# Designing a minibinder for a Megasphaera TetR/AcrR regulator

The target is a TetR/AcrR family transcriptional regulator from Megasphaera.

Target sequence: MTVKHITKRQLQTEANRQYIMNVAQNLFSHNGYEKTSMKEISTAAKLPIGSLYYHFKNKEDLLLQICISIARTPMPNLSQDVVQKARKPYQHLFKEIDMYGDLWANAGEAFAYNVYRTFEYIYDTEHSYLSIDFYNNMLNFIKVAQSIGTFDDTISAEEATEYLFMIIRTLIYEWSQTRHHHEDIWLCGKYLPRILKTFVKE

Starting binder: DELREKILEAMNEAYEALFEAEEEFPEDYKYWRRKSKELARLMFAFQFGLMPREEVLRRARELKREIERRRRELR

Computed backbone of the complex, before any changes:
């Protein structure tokens, strides 16, 4: 992958886009998505409303782009030395998924509600989830779990990761639906251990 | 951007400390889970500019020290 040369103008344009998303995310989370207008976002950002529409077609598009940013949040990268030495890949996989769920919970139910549209968009534009750190971290720990005999290896690590990722999106969506979000329990404490046990080698 | 790189490095170091602590003392999972949630909160705050970048760096480094301190206490 070749790094493109970026002009000073392009850096400022991307900074403005990200800043608008930051302001909007804050307003959507604290004031509610439905109650927040593009005008209010423009005012809070101290940018002309035309600047907002230069970057985003409408409020719905802005929401989707924020969701994509949540999905692509940089995850910490462990060195390959550390990942390959993992003796407890089950616990580390659990932790990865729990942290990822927390990103969506921190953002709020409106964003989690759009999880399917978010990943559909990413897949349609990238033709792969490999650009998402979370996906690759899961894949790496599943490979380790299979290699040390903890996880069933009758399917590939890639197939197992795709299956698990489908379930994780479902858990994020279901969390958004309950209105009384029990902090972490239904996403990670209640269902995730049962799901992960289906991968364990007998 | 040099500050961005320092922040990402500090987050990686905190996560690596958490990884090693959990490998050694998996029974203390409630503490490790609390620390992973704090790290997720920092990641989100950094991604969306909810916290000054210097503060994100300071708290990521402190998180690493807290994990290492707890690990020593358990030995």
């Amino acid at each position: 992958m070749t790094v493109k040369h970026i002009t000073k103008r392009q850096l400022q344009t991307e900074a403005n886009r990200q800043y608008i998303m930051n302001v909007a995310q804050n307003l959507f989370s604290h004031n509610g998505y439905e109650k927040t207008s593009m005008k209010e976002i423009s005012t809070a950002a101290k940018l002309p409303i035309g600047s907002l529409y230069y970057h985003f077609k409408n409020k719905e598009d802005l929401l989707l782009q924020i969701c994509i940013s949540i999905a692509r949040t940089p995850m910490p990268n462990l060195s390959q030395d550390v990942v390959q030495k993992a003796r407890k890949p089950y616990q580390h996989l659990f932790k990865e998924i729990d942290m990822y769920g927390d990103l969506w919970a921190n953002a709020g139910e409106a964003f989690a509600y759009n999880v399917y549209r978010t990943f559909e968009y990413i897949y349609d534009t990238e033709h792969s989830y490999l650009s998402i750190d979370f996906y690759n971290n899961m894949l790496n720990f599943i490979k380790v779990a299979q290699s040390i005999g903890t996880f069933d290896d009758t399917i590939s690590a890639e197939e197992a990761t795709e299956y698990l990722f489908m379930i994780i999106r479902t858990l994020i969506y279901e969390w958004s639906q309950t209105r009384h979000h029990h902090e972490d329990i239904w996403l990670c404490g209640k269902y995730l251990p049962r799901i992960l046990k289906t991968f364990v080698k007998e | 951007d040099e500050l961005r790189e320092k922040i990402l490095e500090a987050m990686n170091e905190a996560y690596e400390a958490l990884f090693e602590a959990e490998e050694e003392f998996p029974e203390d999972y409630k503490y490790w889970r609390r620390k992973s949630k704090e790290l997720a909160r920092l990641m989100f705050a950094f991604q969306f500019g909810l916290m000054p970048r210097e503060e994100v760096l300071r708290r990521a480094r402190e998180l690493k020290r807290e994990i290492e301190r707890r690990r020593r206490e358990l030995r």

All structures and binding changes here are computational predictions, unconfirmed by measurement.

## The faces of the two helices

Step 1. What does Y to R at position 15 of the binder do?

Prediction: Binding is much weaker. In helix 1, tyrosine lies against target P76, L78, K95 and M99 and hydrogen-bonds to E96. Arginine forms a salt bridge with E96 but loses K95, and probably fills this largely nonpolar patch less well.

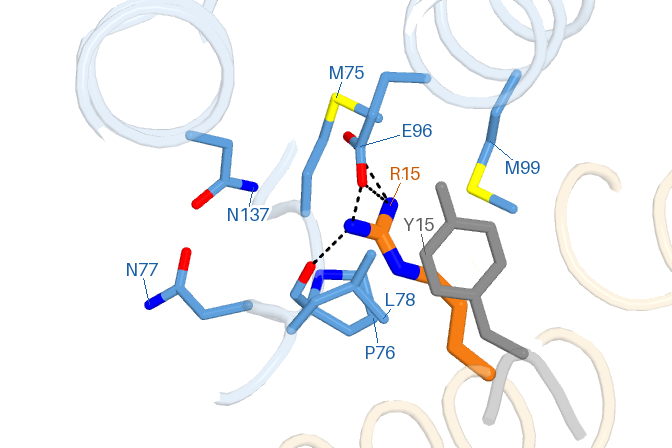
Y to R at position 15 near target P76, L78, E96 and M99, with the old side chain gray, the new orange and the target blue. Dashes in these pictures mark polar contacts in a single prediction; the description keeps to bonds found in a majority of the models.

Step 2. What about R to W at position 41, in helix 2?

Prediction: Much weaker binding follows. Tryptophan rests against target N106, which arginine only grazes. Salt bridges shift elsewhere, but the contacts offer no clear explanation.

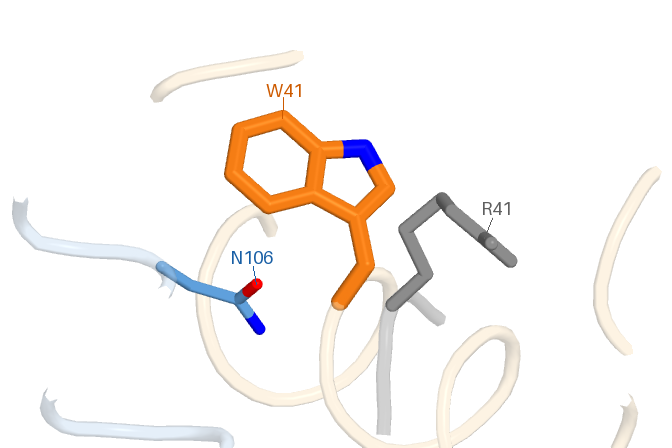
R to W at position 41 beside target N106.

Step 3. What comes of combining Y to W at position 15, E to D at 16, F to L at 19 and F to W at 48?

Prediction: Binding is far weaker, with no reliable placement of the binder. Originally, the first three residues all touch target L78, while binder F48 meets I66 and I70. Resizing them may spoil the fit, though none can be singled out.

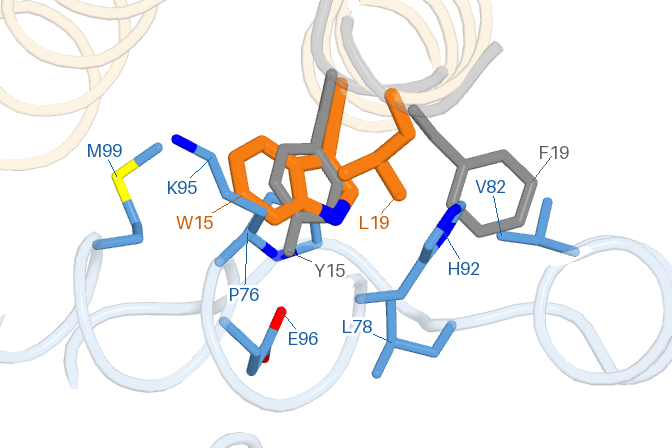
Y to W at position 15 and F to L at 19 near target L78, V82 and M99.

## Helix 1 and its neighbors

Step 4. How does E to Q at position 22 fare?

Prediction: It weakens binding greatly and leaves the complex uncertain. Glutamine has nearly the same shape but no charge, suggesting that glutamate's salt bridge with target K95 matters.

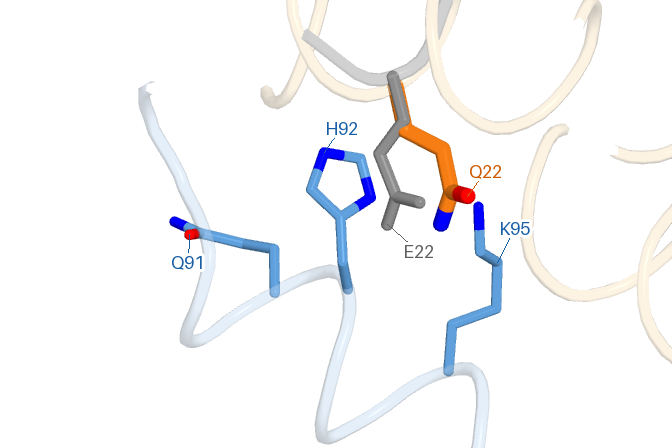
E to Q at position 22 near target K95, overlaid on the earlier pose.

Step 5. What follows from Y to V at position 15, E to W at 22, L to F at 39 and Q to V at 47?

Prediction: Binding is much weaker, and no dependable arrangement emerges. The charge facing target K95 disappears, as does the amide that hydrogen-bonds to S69, and both residues touching M99 change size. Any could contribute.

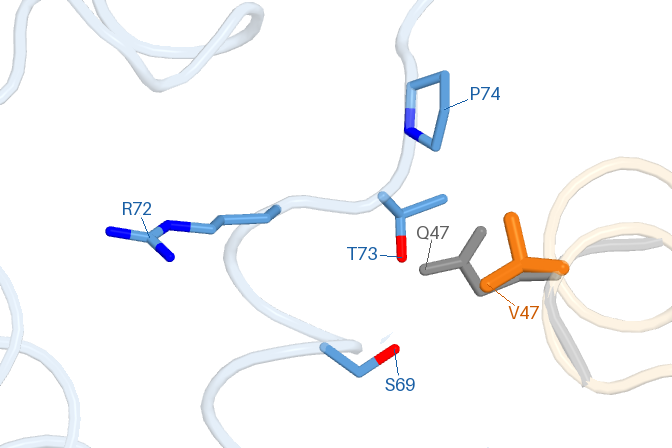
Q to V at position 47 near target S69 and T73, overlaid on the earlier pose.

Step 6. What is the effect of F to K at position 19?

Prediction: Binding weakens sharply, leaving the binder's position unresolved. Phenylalanine nestles among target L78, V82, A86, H92 and F141, mostly hydrophobic surroundings that probably suit a charge poorly.

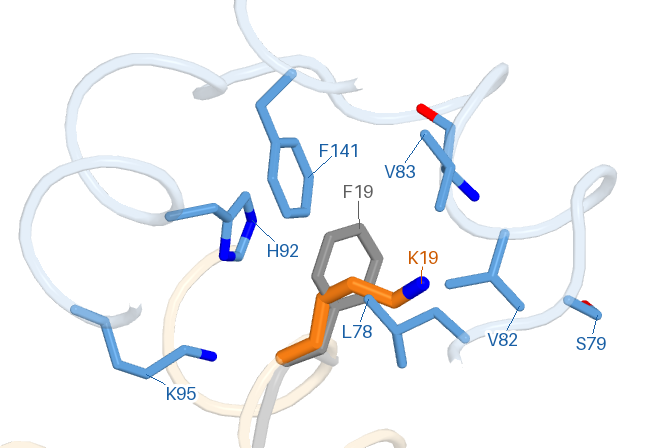
F to K at position 19 near target L78, V82 and F141, overlaid on the earlier pose.

Step 7. And E to A at position 22?

Prediction: The result is much weaker binding and an uncertain complex. Like glutamine, alanine cannot form a salt bridge with target K95, reinforcing the case for an acid here.

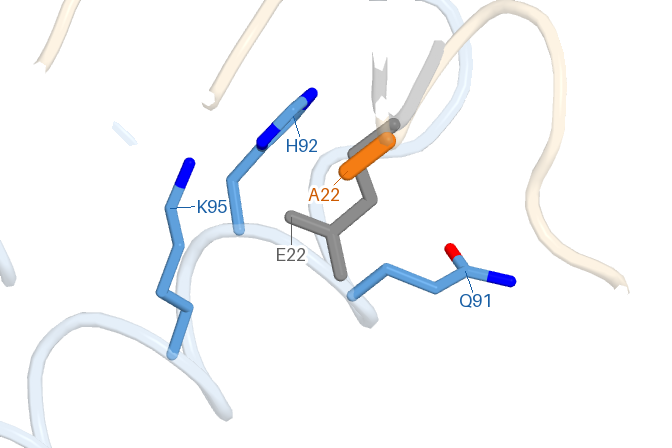
E to A at position 22 near target K95, overlaid on the earlier pose.

Step 8. What happens with E to S at position 23?

Prediction: Binding is far weaker. Glutamate hydrogen-bonds to target H92 and the backbone of R87 and K88. Serine keeps no lasting contact, probably because it is too short.

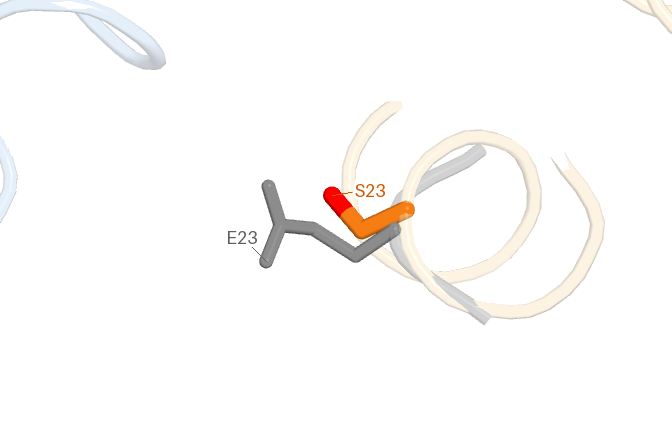
E to S at position 23, with the old binder overlaid on the new pose and no target residue close enough to draw.

Step 9. How do F to L at position 19, E to H at 23, P to D at 26 and R to L at 33 fare together?

Prediction: They give much weaker binding, without a trustworthy pose. The ring beside target F141, both contacting residues at K88, and the charge pairing with D98 and D184 all change, so the cause remains open.

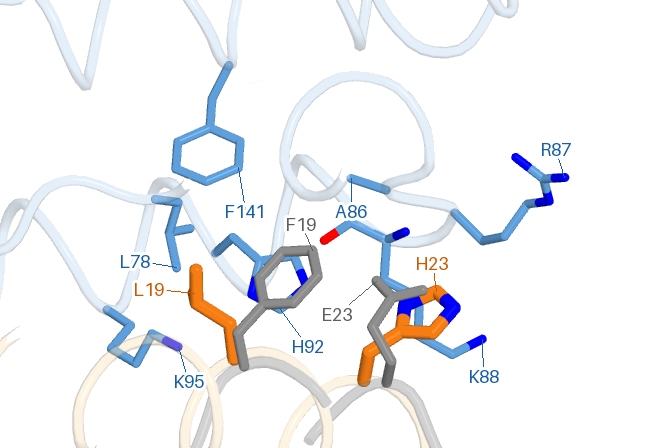
F to L at position 19 and E to H at 23 near target L78, R87 and H92, overlaid on the earlier pose.

Step 10. What about L to H at position 18, E to Q at 22, E to K at 23 and L to I at 39?

Prediction: Binding weakens greatly, and the placement is unclear. The replacement at 22 is already costly alone, and the new lysine may be repelled by target R87 and K88.

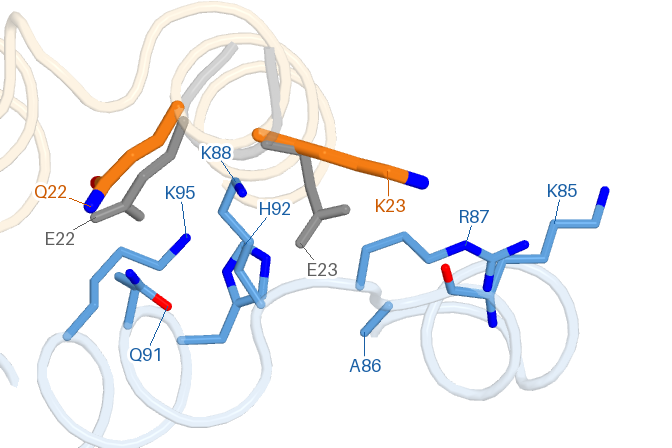
E to K at position 23 and E to Q at 22 near target R87, K88 and K95, overlaid on the earlier pose.

Step 11. What does Y to Q at position 15 do?

Prediction: It makes binding much weaker. Glutamine retains target P76 and the E96 hydrogen bond but loses L78, K95 and M99. The ring's packing therefore seems more valuable than that bond.

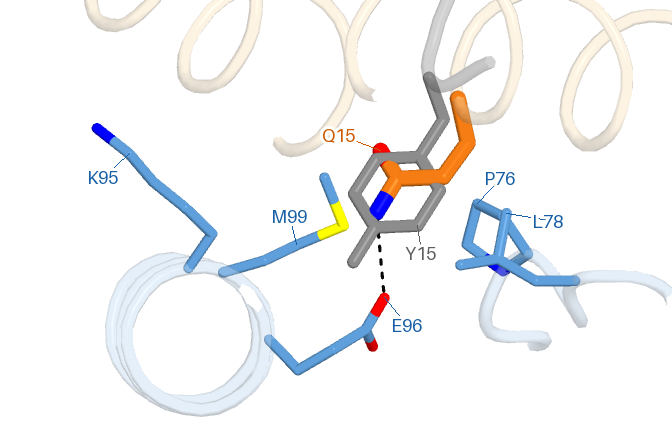
Y to Q at position 15 near target P76, L78, E96 and M99.

Step 12. What results from L to F at position 18, E to K at 23, L to F at 39 and F to V at 48?

Prediction: Binding is far weaker, with no settled complex. Lysine again faces a basic target loop, and valine may be too small to span target Q25, I66 and I70. Neither effect is isolated.

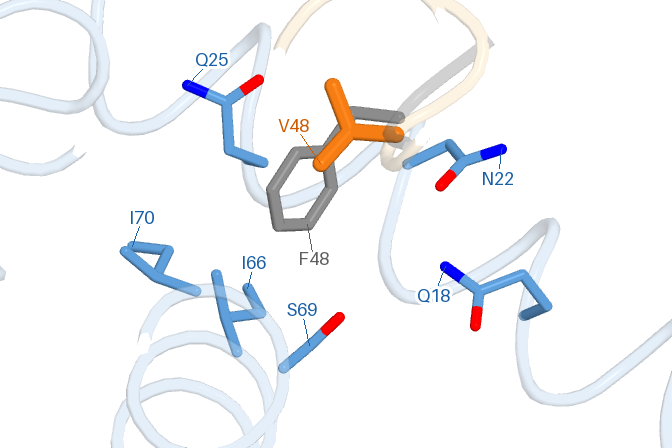
F to V at position 48 near target Q25, I66 and I70, overlaid on the earlier pose.

Step 13. How does E to Q at position 16 fare?

Prediction: Binding is stronger, and this design becomes the incumbent. Glutamine keeps target L78 but loses V82, while binder R33 gains a salt bridge with target D102. Other contacts vanish, so the gain has no clear explanation.

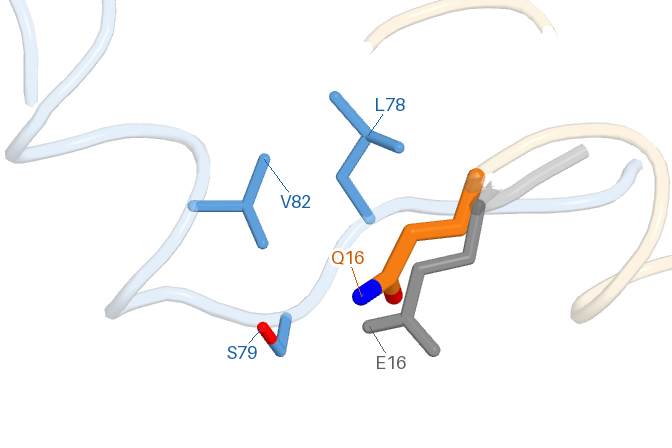
E to Q at position 16 near target L78, S79 and V82.

Step 14. With Q16 carried forward, what do L to M at position 8, N to L at 12, E to G at 20 and R to W at 41 do?

Prediction: Binding is much weaker than the incumbent's, and the pose is unreliable. Leucine cannot reproduce asparagine's hydrogen bond to the target N77 backbone, glycine may loosen helix 1, and W41 is unfavorable alone in step 2.

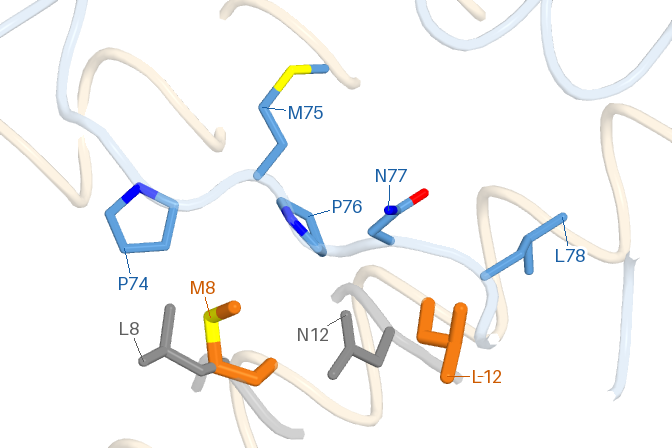
N to L at position 12 and L to M at 8 near target P74, P76 and N77.

## Helix 2 and the contacts around it

Step 15. What follows from R to Q at position 4, Y to I at 15, K to M at 37 and F to L at 44?

Prediction: Weaker binding results. Isoleucine loses target L78, M99 and tyrosine's hydrogen bonds. Methionine trades the target D184 salt bridge for contacts around N106, leucine exchanges Q25 for I70 and L103, and glutamine has no stable partner. Their separate effects are unknown.

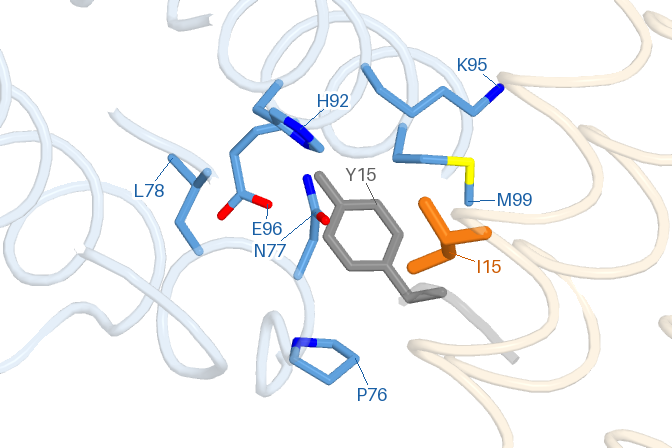
Y to I at position 15 near target P76, L78, K95 and M99.

Step 16. What about S to N at position 36?

Prediction: Binding is weaker. Serine only brushes target M99, whereas asparagine rests against it and hydrogen-bonds to the K95 backbone. Binder R33 loses its salt bridge with target D102, which may offset those gains.

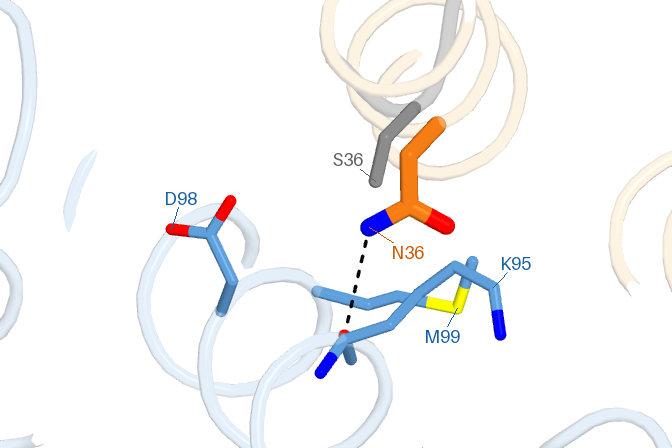
S to N at position 36 near target K95, D98 and M99.

Step 17. What comes of Y to F at position 15, E to M at 20, F to M at 48 and L to Q at 50?

Prediction: Binding is stronger, and all four replacements enter the incumbent. Binder F15 gives up tyrosine's hydrogen bonds but keeps its ring against target P76, L78 and M99. Binder M20 now lies along target V82 and K85, and binder M48 exchanges target S69 and I70 for M21. In the loop, binder Q50 adds hydrogen bonds to target N22 and Q25. No single replacement can take the credit.

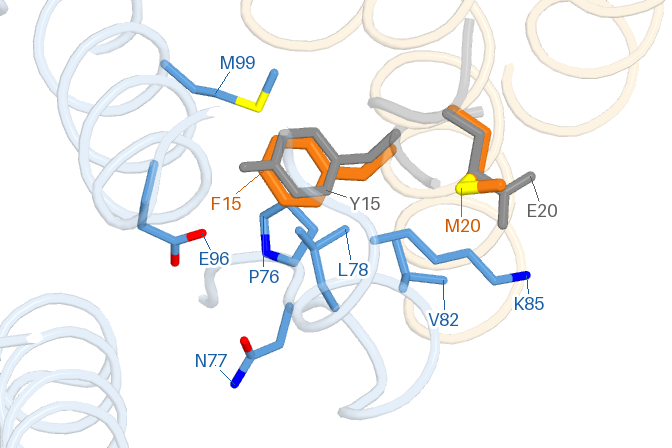
Y to F at position 15 and E to M at 20 near target P76, L78, V82 and K85.

Step 18. What happens with S to I at position 36, L to D at 39, A to Y at 40 and Q to L at 50?

Prediction: Binding falls far below the incumbent's. Isoleucine and tyrosine meet target M99, while aspartate and binder F15 lose it, suggesting that the added bulk displaces existing packing. Leucine also forfeits the hydrogen bonds to target N22 and Q25.

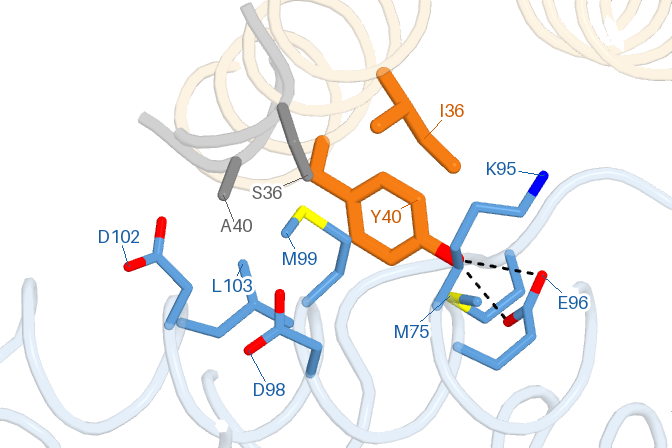
A to Y at position 40 and S to I at 36 near target M75, E96 and M99.

## The interface as a whole

The best design comes from step 17, with much stronger predicted binding than the start and a confidently modelled interface. It carries F15, Q16, M20, M48 and Q50.

Final binder: DELREKILEAMNEAFQALFMAEEEFPEDYKYWRRKSKELARLMFAFQMGQMPREEVLRRARELKREIERRRRELR

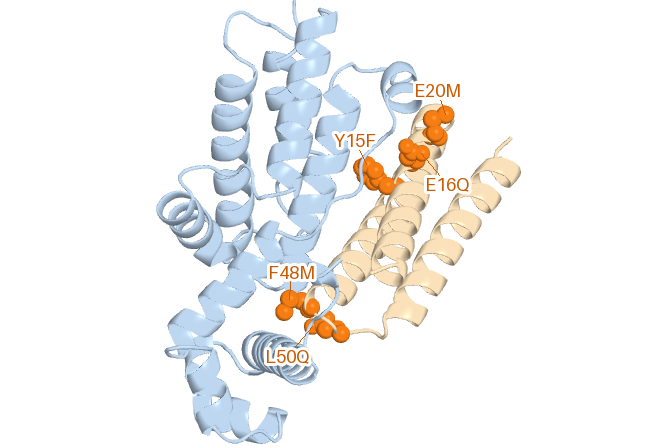
The final complex, with the target pale blue, the binder pale orange and side chains that differ from the start as orange spheres.

On helix 1, the predictions favor phenylalanine or tyrosine at 15, over target P76, L78 and M99, and phenylalanine at 19, against L78 and V82. They favor glutamine over glutamate at 16, but glutamate at 22 and 23, facing target K95 and R87.

On helix 2, the favored design keeps positions 36 and 40 small, with hydrophobic L39, M43 and F44 covering the target surface around M99, L103 and A107. Binder R33 and K37 pair with target aspartates, and binder Q47 hydrogen-bonds to target S69. Methionines at 20 and 48 and glutamine at 50 are supported only as part of a group.

The predictions disfavor arginine or glutamine at 15, lysine at 19, neutralizing 22, shortening 23, asparagine at 36 and tryptophan at 41.